# Designing a minibinder against Aneura mirabilis uS15c

The target was small ribosomal subunit protein uS15c from Aneura mirabilis.

Target sequence: MHRNDFTCFTQSVYTKKDGSVESQICCLTNRIVKLTRHFQTHRKDYSSQRGLWKILGRRKRLLIYLLQTDAIGYRDLTTQLKIRKLKKK

Starting binder: SEDDLDQVAYVDIDLDGNIIADGFGEKVSEESRRIFLSILKKAAAYMRENGLSAEVLDEFVDELEDYLYEVVKAGGELTEEAAERLLRDFLAQQ

Structure prediction before any mutation:
């Protein structure tokens, strides 16, 4: 049984659906938060640390895609999830 | 793939000093990681006490991440002295 993702948030994107880019970013963010807390008590879990870095990379690629396709949705989602905005060049 | 990220660290930190997310690439030493997080907590505390915004903190995080990327590419490590200098120089521009 899957836990309800009550921390996933679509306030700025009212038509968000399962499998959408926004939903995927939200789920990855929840996993990042959980793994970050895990490392606060399990410093030597290098396998989980590698997994966390891969998840961060996947989320960054989705954020780049969302910024390119829906800049307003990107801004709303990153603000809601407290994700640092992608760096300008 | 993670190889096309052009970064070796990602950290989300708030003005209260809470680490919300942190990931470090395999080439980042434990000492560099500790220094990186320590200087970010100092920066957050300074900015909170001086009324600077979370956006300013995020800009410093971006600069520190870029610095770490270049140092690691050159085969080096982040030192406490370098981290403190970077924060000092950043704040002088604010």
């Amino acid at each position: 049984m899957h836990r309800n993702d009550f921390t996933c948030f679509t306030q700025s994107v009212y038509t968000k659906k399962d499998g959408s880019v926004e939903s995927q970013i939200c789920c990855l963010t929840n996993r990042i938060v959980k793994l970050t807390r895990h490392f606060q008590t399990h410093r030597k879990d290098y396998s989980s640390q590698r997994g966390l870095w891969k998840i961060l990379g996947r989320r960054k690629r989705l954020l780049i895609y969302l910024l390119q396709t829906d800049a307003i949705g990107y801004r709303d989602l990153t603000t809601q999830l407290k994700i640092r905005k992608l760096k300008k060049k | 793939s993670e190889d096309d990220l052009d970064q070796v660290a990602y950290v989300d930190i708030d003005l209260d000093g809470n680490i919300i997310a942190d990931g470090f690439g395999e080439k980042v030493s434990e000492e560099s990681r500790r220094i990186f997080l320590s200087i970010l907590k100092k920066a957050a505390a300074y900015m909170r006490e001086n009324g600077l915004s979370a956006e300013v903190l995020d800009e410093f995080v971006d600069e520190l991440e870029d610095y770490l990327y270049e140092v690691v590419k050159a085969g080096g490590e982040l030192t406490e002295e370098a981290a403190e200098r970077l924060l000092r120089d950043f704040l002088a521009q604010q």

Every structure and effect described here came from computational prediction, not measurement.

## 1. V8R, E26D, R33D

The V8R, E26D and R33D mutations lowered predicted affinity, so the starting design remained the baseline. Binder Glu26 had formed a salt bridge with target Arg50, which the shorter aspartate may have struggled to reach. R33D might have relieved repulsion from target Arg43, but the variant could not be placed reliably enough to tell.

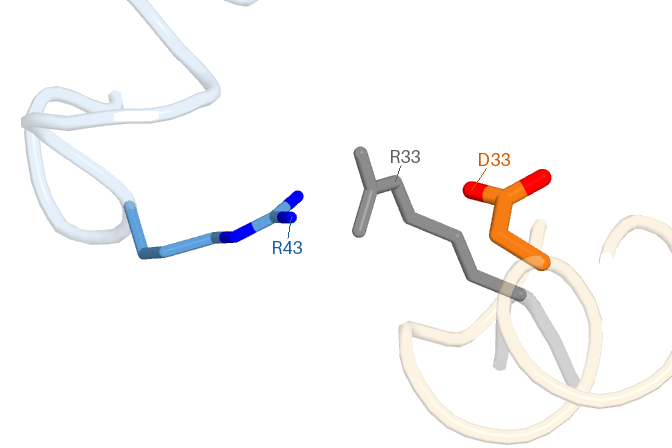
R33D near target Arg43, overlaid on the baseline pose, with the old side chain gray, the new one orange and target residues blue. Each close-up shows one of several predicted models, with close polar atoms joined by dashes; the text follows the consensus of the predictions, so the two can differ.

## 2. Y10E, G23V, E26Q

In the model, Y10E, G23V and E26Q appeared to compromise binding and were dropped. Binder Glu10 gained a salt bridge to target Arg84 but lacked the tyrosine's hydrogen bond to Arg59. Binder Val23 settled against target Gln49, Leu52 and Trp53, while neutral Gln26 gave up the Arg50 salt bridge. The binder also shifted, pulling its Leu5 off target Gly57 and Lys60. These losses presumably outweighed the gains.

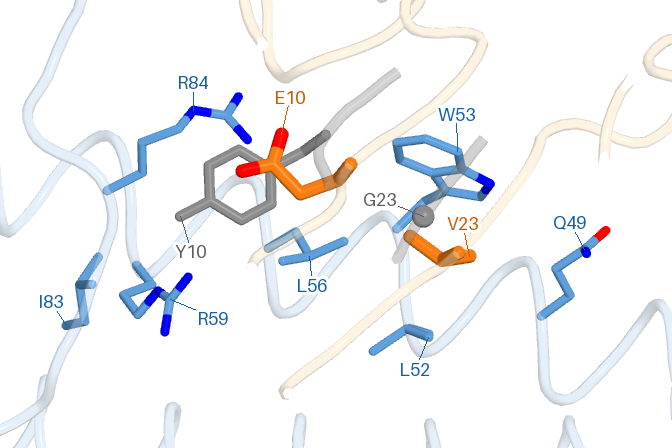
Y10E and G23V with target Gln49, Leu52, Trp53, Leu56, Arg59 and Arg84.

## 3. V11W, G23M, E26Q

With V11W, G23M and E26Q, the binder was predicted to be far looser than the baseline, which stood. No dependable pose emerged. Binder Val11 had hydrogen-bonded to target Arg84 through its backbone, and a bulky tryptophan may have disturbed that strand. E26Q again removed the charge facing target Arg50.

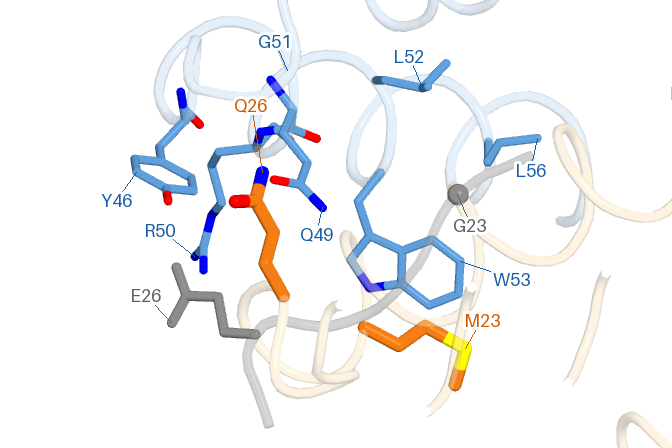
G23M and E26Q overlaid on the baseline pose, near target Tyr46, Arg50, Leu52, Trp53 and Leu56.

## 4. E2H, R33W, E65A

Introduced together, E2H, R33W and E65A gave a weaker computed affinity and were not kept. Binder Glu2 had rested on and hydrogen-bonded to target Trp53, and binder Glu65 had paired with target Arg84. The new pose was uncertain, but alanine cannot form that salt bridge, a plausible cost.

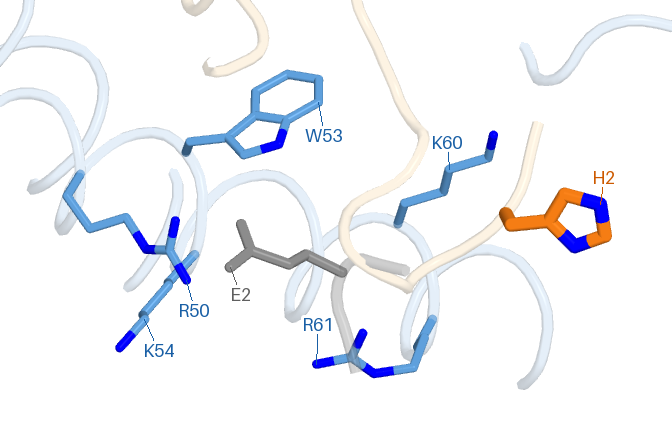
E2H overlaid on the baseline pose, near target Arg50, Trp53 and Lys54.

## 5. Q7L, V8W, A9G

Under Q7L, V8W and A9G, predicted affinity fell sharply, leaving the baseline unchanged. Binder Gln7 had lain against target Trp53 and Lys60, making a hydrogen bond to the lysine that a leucine side chain cannot supply. Glycine may also have loosened the binder's first strand, though there was no trustworthy pose to check.

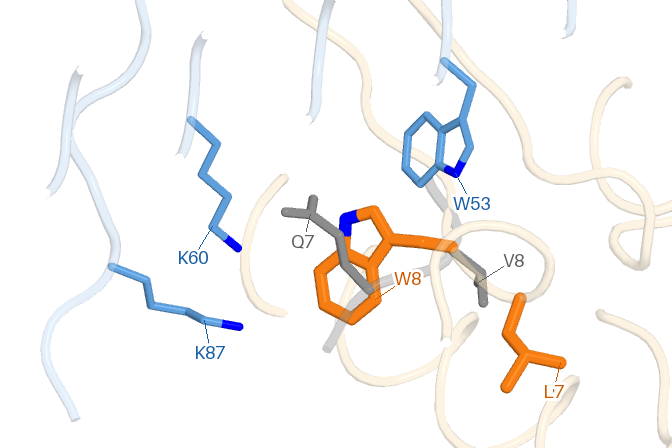
Q7L and V8W overlaid on the baseline pose, with target Trp53, Lys60 and Lys87.

## 6. V8L, A9F, D62Y

The predictions suggested that V8L, A9F and D62Y would impair binding, so they were set aside. Binder Leu8 and Phe9 still only grazed target Trp53. Binder Tyr62 traded a salt bridge with target Arg84 for packing against Arg84, Leu86 and Lys87, plus hydrogen bonds to the Lys85 and Lys87 backbone. That looked useful locally, but the binder shifted and its Leu5 lost target Gly57 and Lys60.

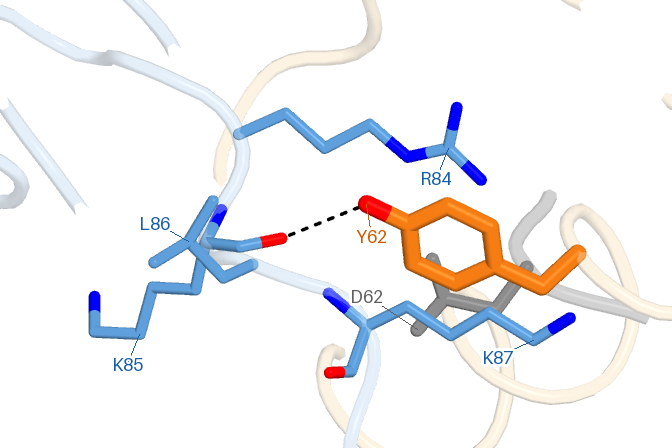
D62Y beside target Arg84, Lys85, Leu86 and Lys87.

## 7. L5F, Q7Y, G25F

The L5F, Q7Y and G25F mutations reduced modelled affinity and were discarded. Binder Leu5 and Gln7 had both contacted target Lys60, while binder Gly25 had only brushed target Trp53. The aromatic rings may have crowded these loops, but the variant's placement was too uncertain to show it.

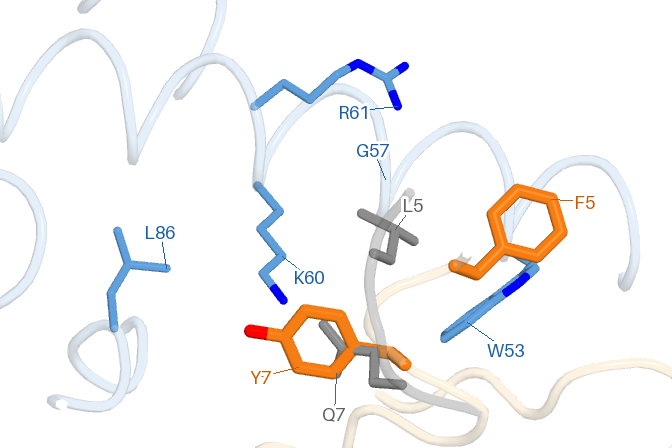
Q7Y and L5F overlaid on the baseline pose, near target Trp53, Gly57, Lys60 and Arg61.

## 8. E2Q, V11F, E30D

Computationally, E2Q, V11F and E30D appeared to weaken binding severely, and the baseline stayed. No convincing complex emerged. Both acidic positions changed conservatively, and binder Glu30 had scarcely reached target Tyr46. That left some suspicion on V11F, another large ring where the binder's backbone had met target Arg84.

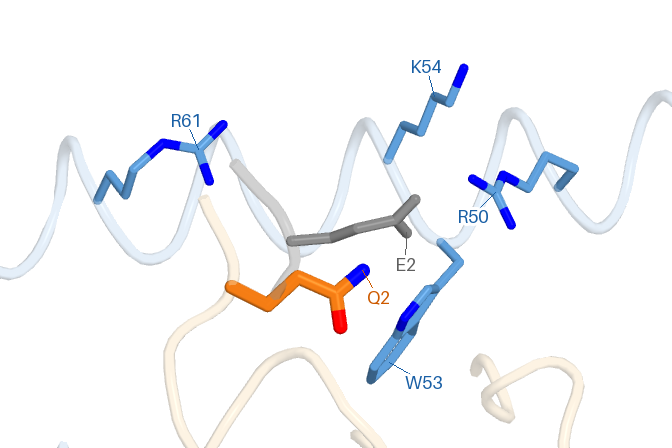
E2Q overlaid on the baseline pose, near target Arg50, Trp53 and Lys54.

## 9. E26S, E65L, D66W

The variant carrying E26S, E65L and D66W was predicted to bind much more loosely and was rejected. The original binder residues had formed salt bridges with target Arg50, Arg84 and Lys87, respectively. Stripping those acids from a binder facing such a basic surface probably explained both the drop and the lack of a clear pose.

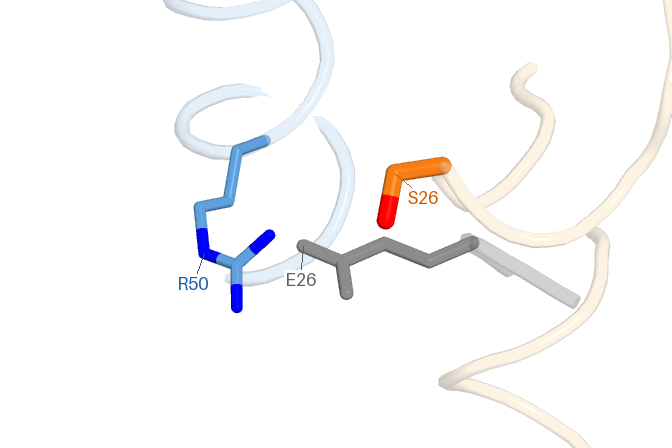
E26S with target Arg50.

## 10. E2R, I20F, A21H

Built into the baseline, E2R, I20F and A21H gave a far poorer predicted affinity and were not retained. E2R replaced an acid contacting target Trp53 with a positive charge, likely unwelcome on this basic helix. Binder Ile20 and Ala21 had only skimmed the target around Thr36, and no reliable pose showed what their replacements did.

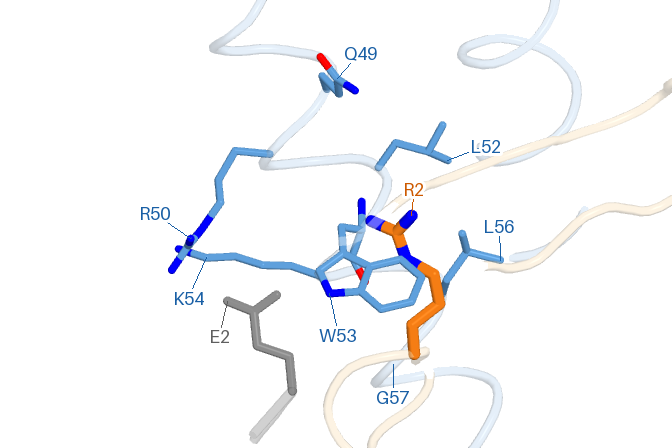
E2R overlaid on the baseline pose, near target Arg50, Trp53 and Lys54.

## 11. I20Y, G23W, E55D

Under I20Y, G23W and E55D, predicted affinity rose sharply, and this variant became the baseline. Binder Gly23 had hardly touched target Leu52, Trp53 and Leu56, whereas Trp23 covered this hydrophobic patch. Binder Tyr20 lay against target Lys82, and binder Asp55 formed salt bridges with target Arg75 and Lys85, where the glutamate had found no steady partner.

The binder's Leu5 and Gln7 lost their hydrogen bonds to target Lys60, and its Glu26 now leaned on target Tyr46 instead of Arg50. Each mutation added contacts, so none could take sole credit.

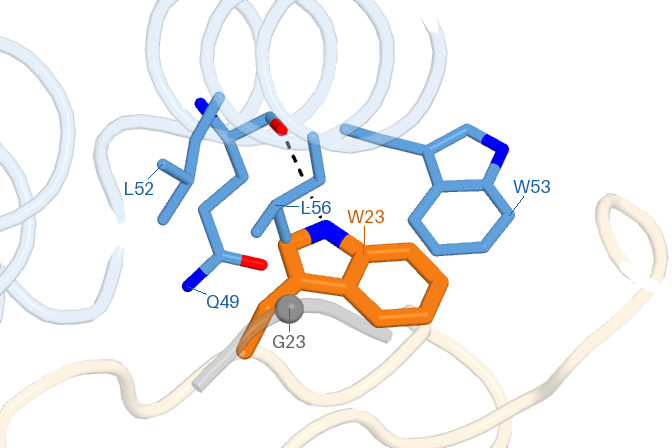
G23W with target Gln49, Leu52, Trp53 and Leu56.

## 12. N18A, Y20I, R33L

The model suggested that N18A, Y20I and R33L would badly impair binding, so the variant 11 baseline was kept. Y20I removed the ring lying on target Lys82, and R33L replaced a side chain that had touched target Arg43 despite their like charges. Binder Asn18 had made no lasting target contact. Without a credible pose, the cause stayed open.

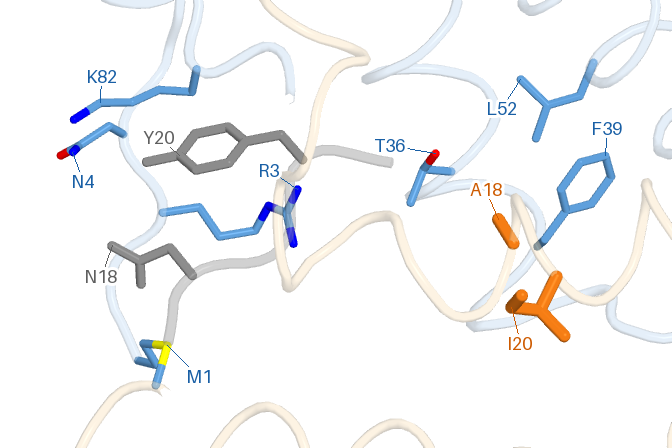
Y20I and N18A overlaid on the baseline pose, with target Asn4, Thr36, Phe39 and Lys82.

## 13. Y10Q, V11E, Y20A

The Y10Q, V11E and Y20A mutations greatly reduced predicted affinity and were dropped. Binder Tyr10 had contacted target Leu56, Arg59 and Arg84, and binder Tyr20 had covered target Lys82. Losing both rings probably removed much of the packing, while glutamate suits a strand less well than valine. The pose was unresolved.

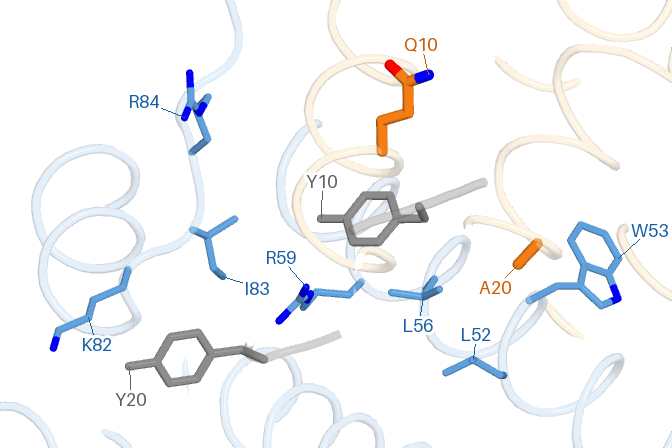
Y10Q and Y20A with target Leu56, Arg59, Lys82 and Arg84.

## 14. Q7I, Y10M, I19Q

In the calculations, Q7I, Y10M and I19Q appeared very damaging to binding, and the baseline held. Binder Gln7 had rested on target Trp53, while binder Ile19 had no steady target partner. Methionine kept binder position 10 hydrophobic but lacked the tyrosine's ring and its hydrogen bond to target Arg59. That may have mattered, though the pose was unreliable.

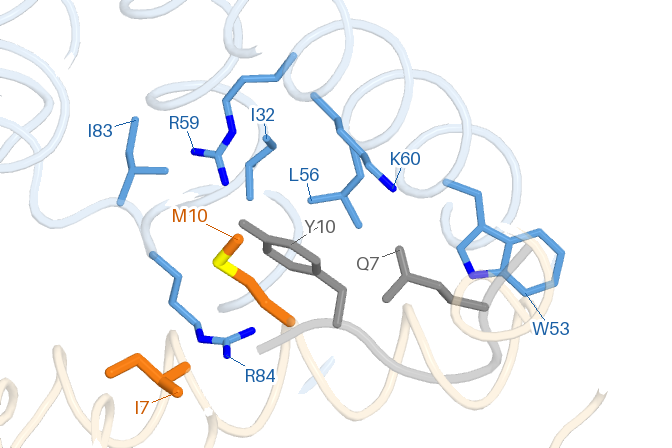
Y10M and Q7I with target Trp53, Leu56, Arg59, Lys60 and Arg84.

## 15. F24D, E26D, E30R

With F24D, E26D and E30R, the binder was predicted to be far looser, so the mutations were discarded. It adopted a different pose in which none of the new residues held the target. E30R turned a salt bridge with target Arg43 into likely repulsion. Binder Phe24 had only brushed target Gln49, but may have supported the binder's own fold.

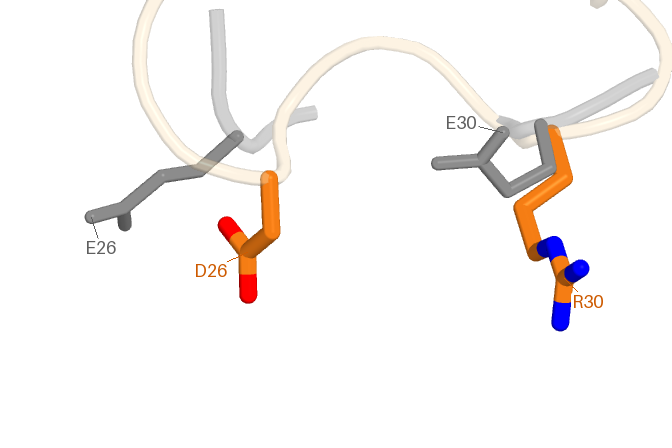
E26D and E30R, with the old binder overlaid on the new pose and no target residue close enough to draw.

## 16. D22L, D62Y, E63S

Introduced together, D22L, D62Y and E63S improved predicted affinity and were carried forward. Binder Leu22 kept the backbone hydrogen bond to target Thr36, and binder position 63 still had no steady target contact. Binder Tyr62 replaced the salt bridge to target Arg84 with a hydrogen bond and packing, and also bonded to the Lys85 and Lys87 backbone. Binder Asp55 lost target Lys85, and binder Val61 lost target Arg84.

Tyr62 was a plausible contributor, but D62Y had also appeared in the weaker variant 6, so the accompanying mutations or the baseline evidently mattered.

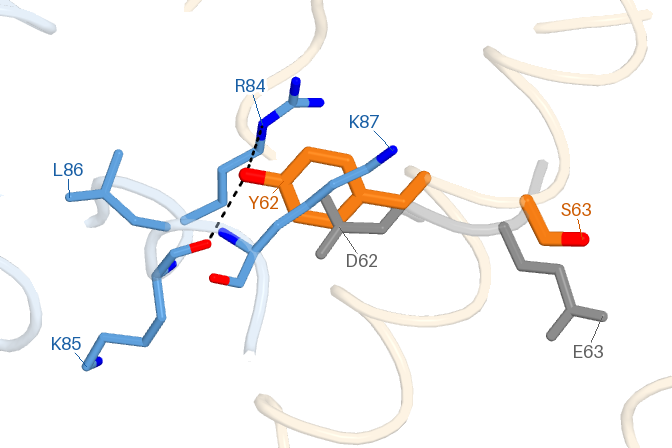
D62Y and E63S with target Arg84, Lys85, Leu86 and Lys87.

## What the predictions favored

Variant 16 was the best design, carrying I20Y, D22L, G23W, E55D, D62Y and E63S. Its interface was confidently modelled, and its predicted binding was far stronger than that of the starting design.

Final binder: SEDDLDQVAYVDIDLDGNIYALWFGEKVSEESRRIFLSILKKAAAYMRENGLSADVLDEFVYSLEDYLYEVVKAGGELTEEAAERLLRDFLAQQ

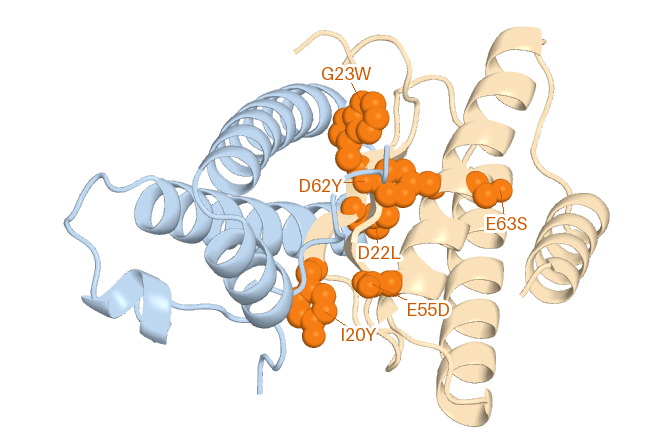
The whole final complex, with the target pale blue, the binder pale orange and side chains that differ from the start as orange spheres.

No mutation was tested alone, so these preferences were inferred. The predictions favored aromatic residues on the binder's strands: Trp23 over target Leu52, Trp53 and Leu56, Tyr10 against Leu56 and Arg84 with a hydrogen bond to Arg59, and Tyr20 on Asn4 and Lys82. The target's Arg84 to Lys87 loop was held by binder Tyr62, Asp58 and the backbone of Val11.

Around these, the models favored acids facing the target's positive charges. Binder Asp3 paired with target Lys60, Asp12 with Arg59, Glu26 with Arg50, Glu30 with Arg43, Asp55 with Arg75, Glu65 with Arg84 and Asp66 with Lys87.

Every variant that replaced binder Tyr10, Val11, Tyr20 or Glu26 had weaker predicted binding, as did those altering Glu2, Gln7, Val8 or Arg33. The predictions argued against stripping away several salt bridges, turning interface acids into arginines and adding bulk to the binder's N-terminal loop or position 11.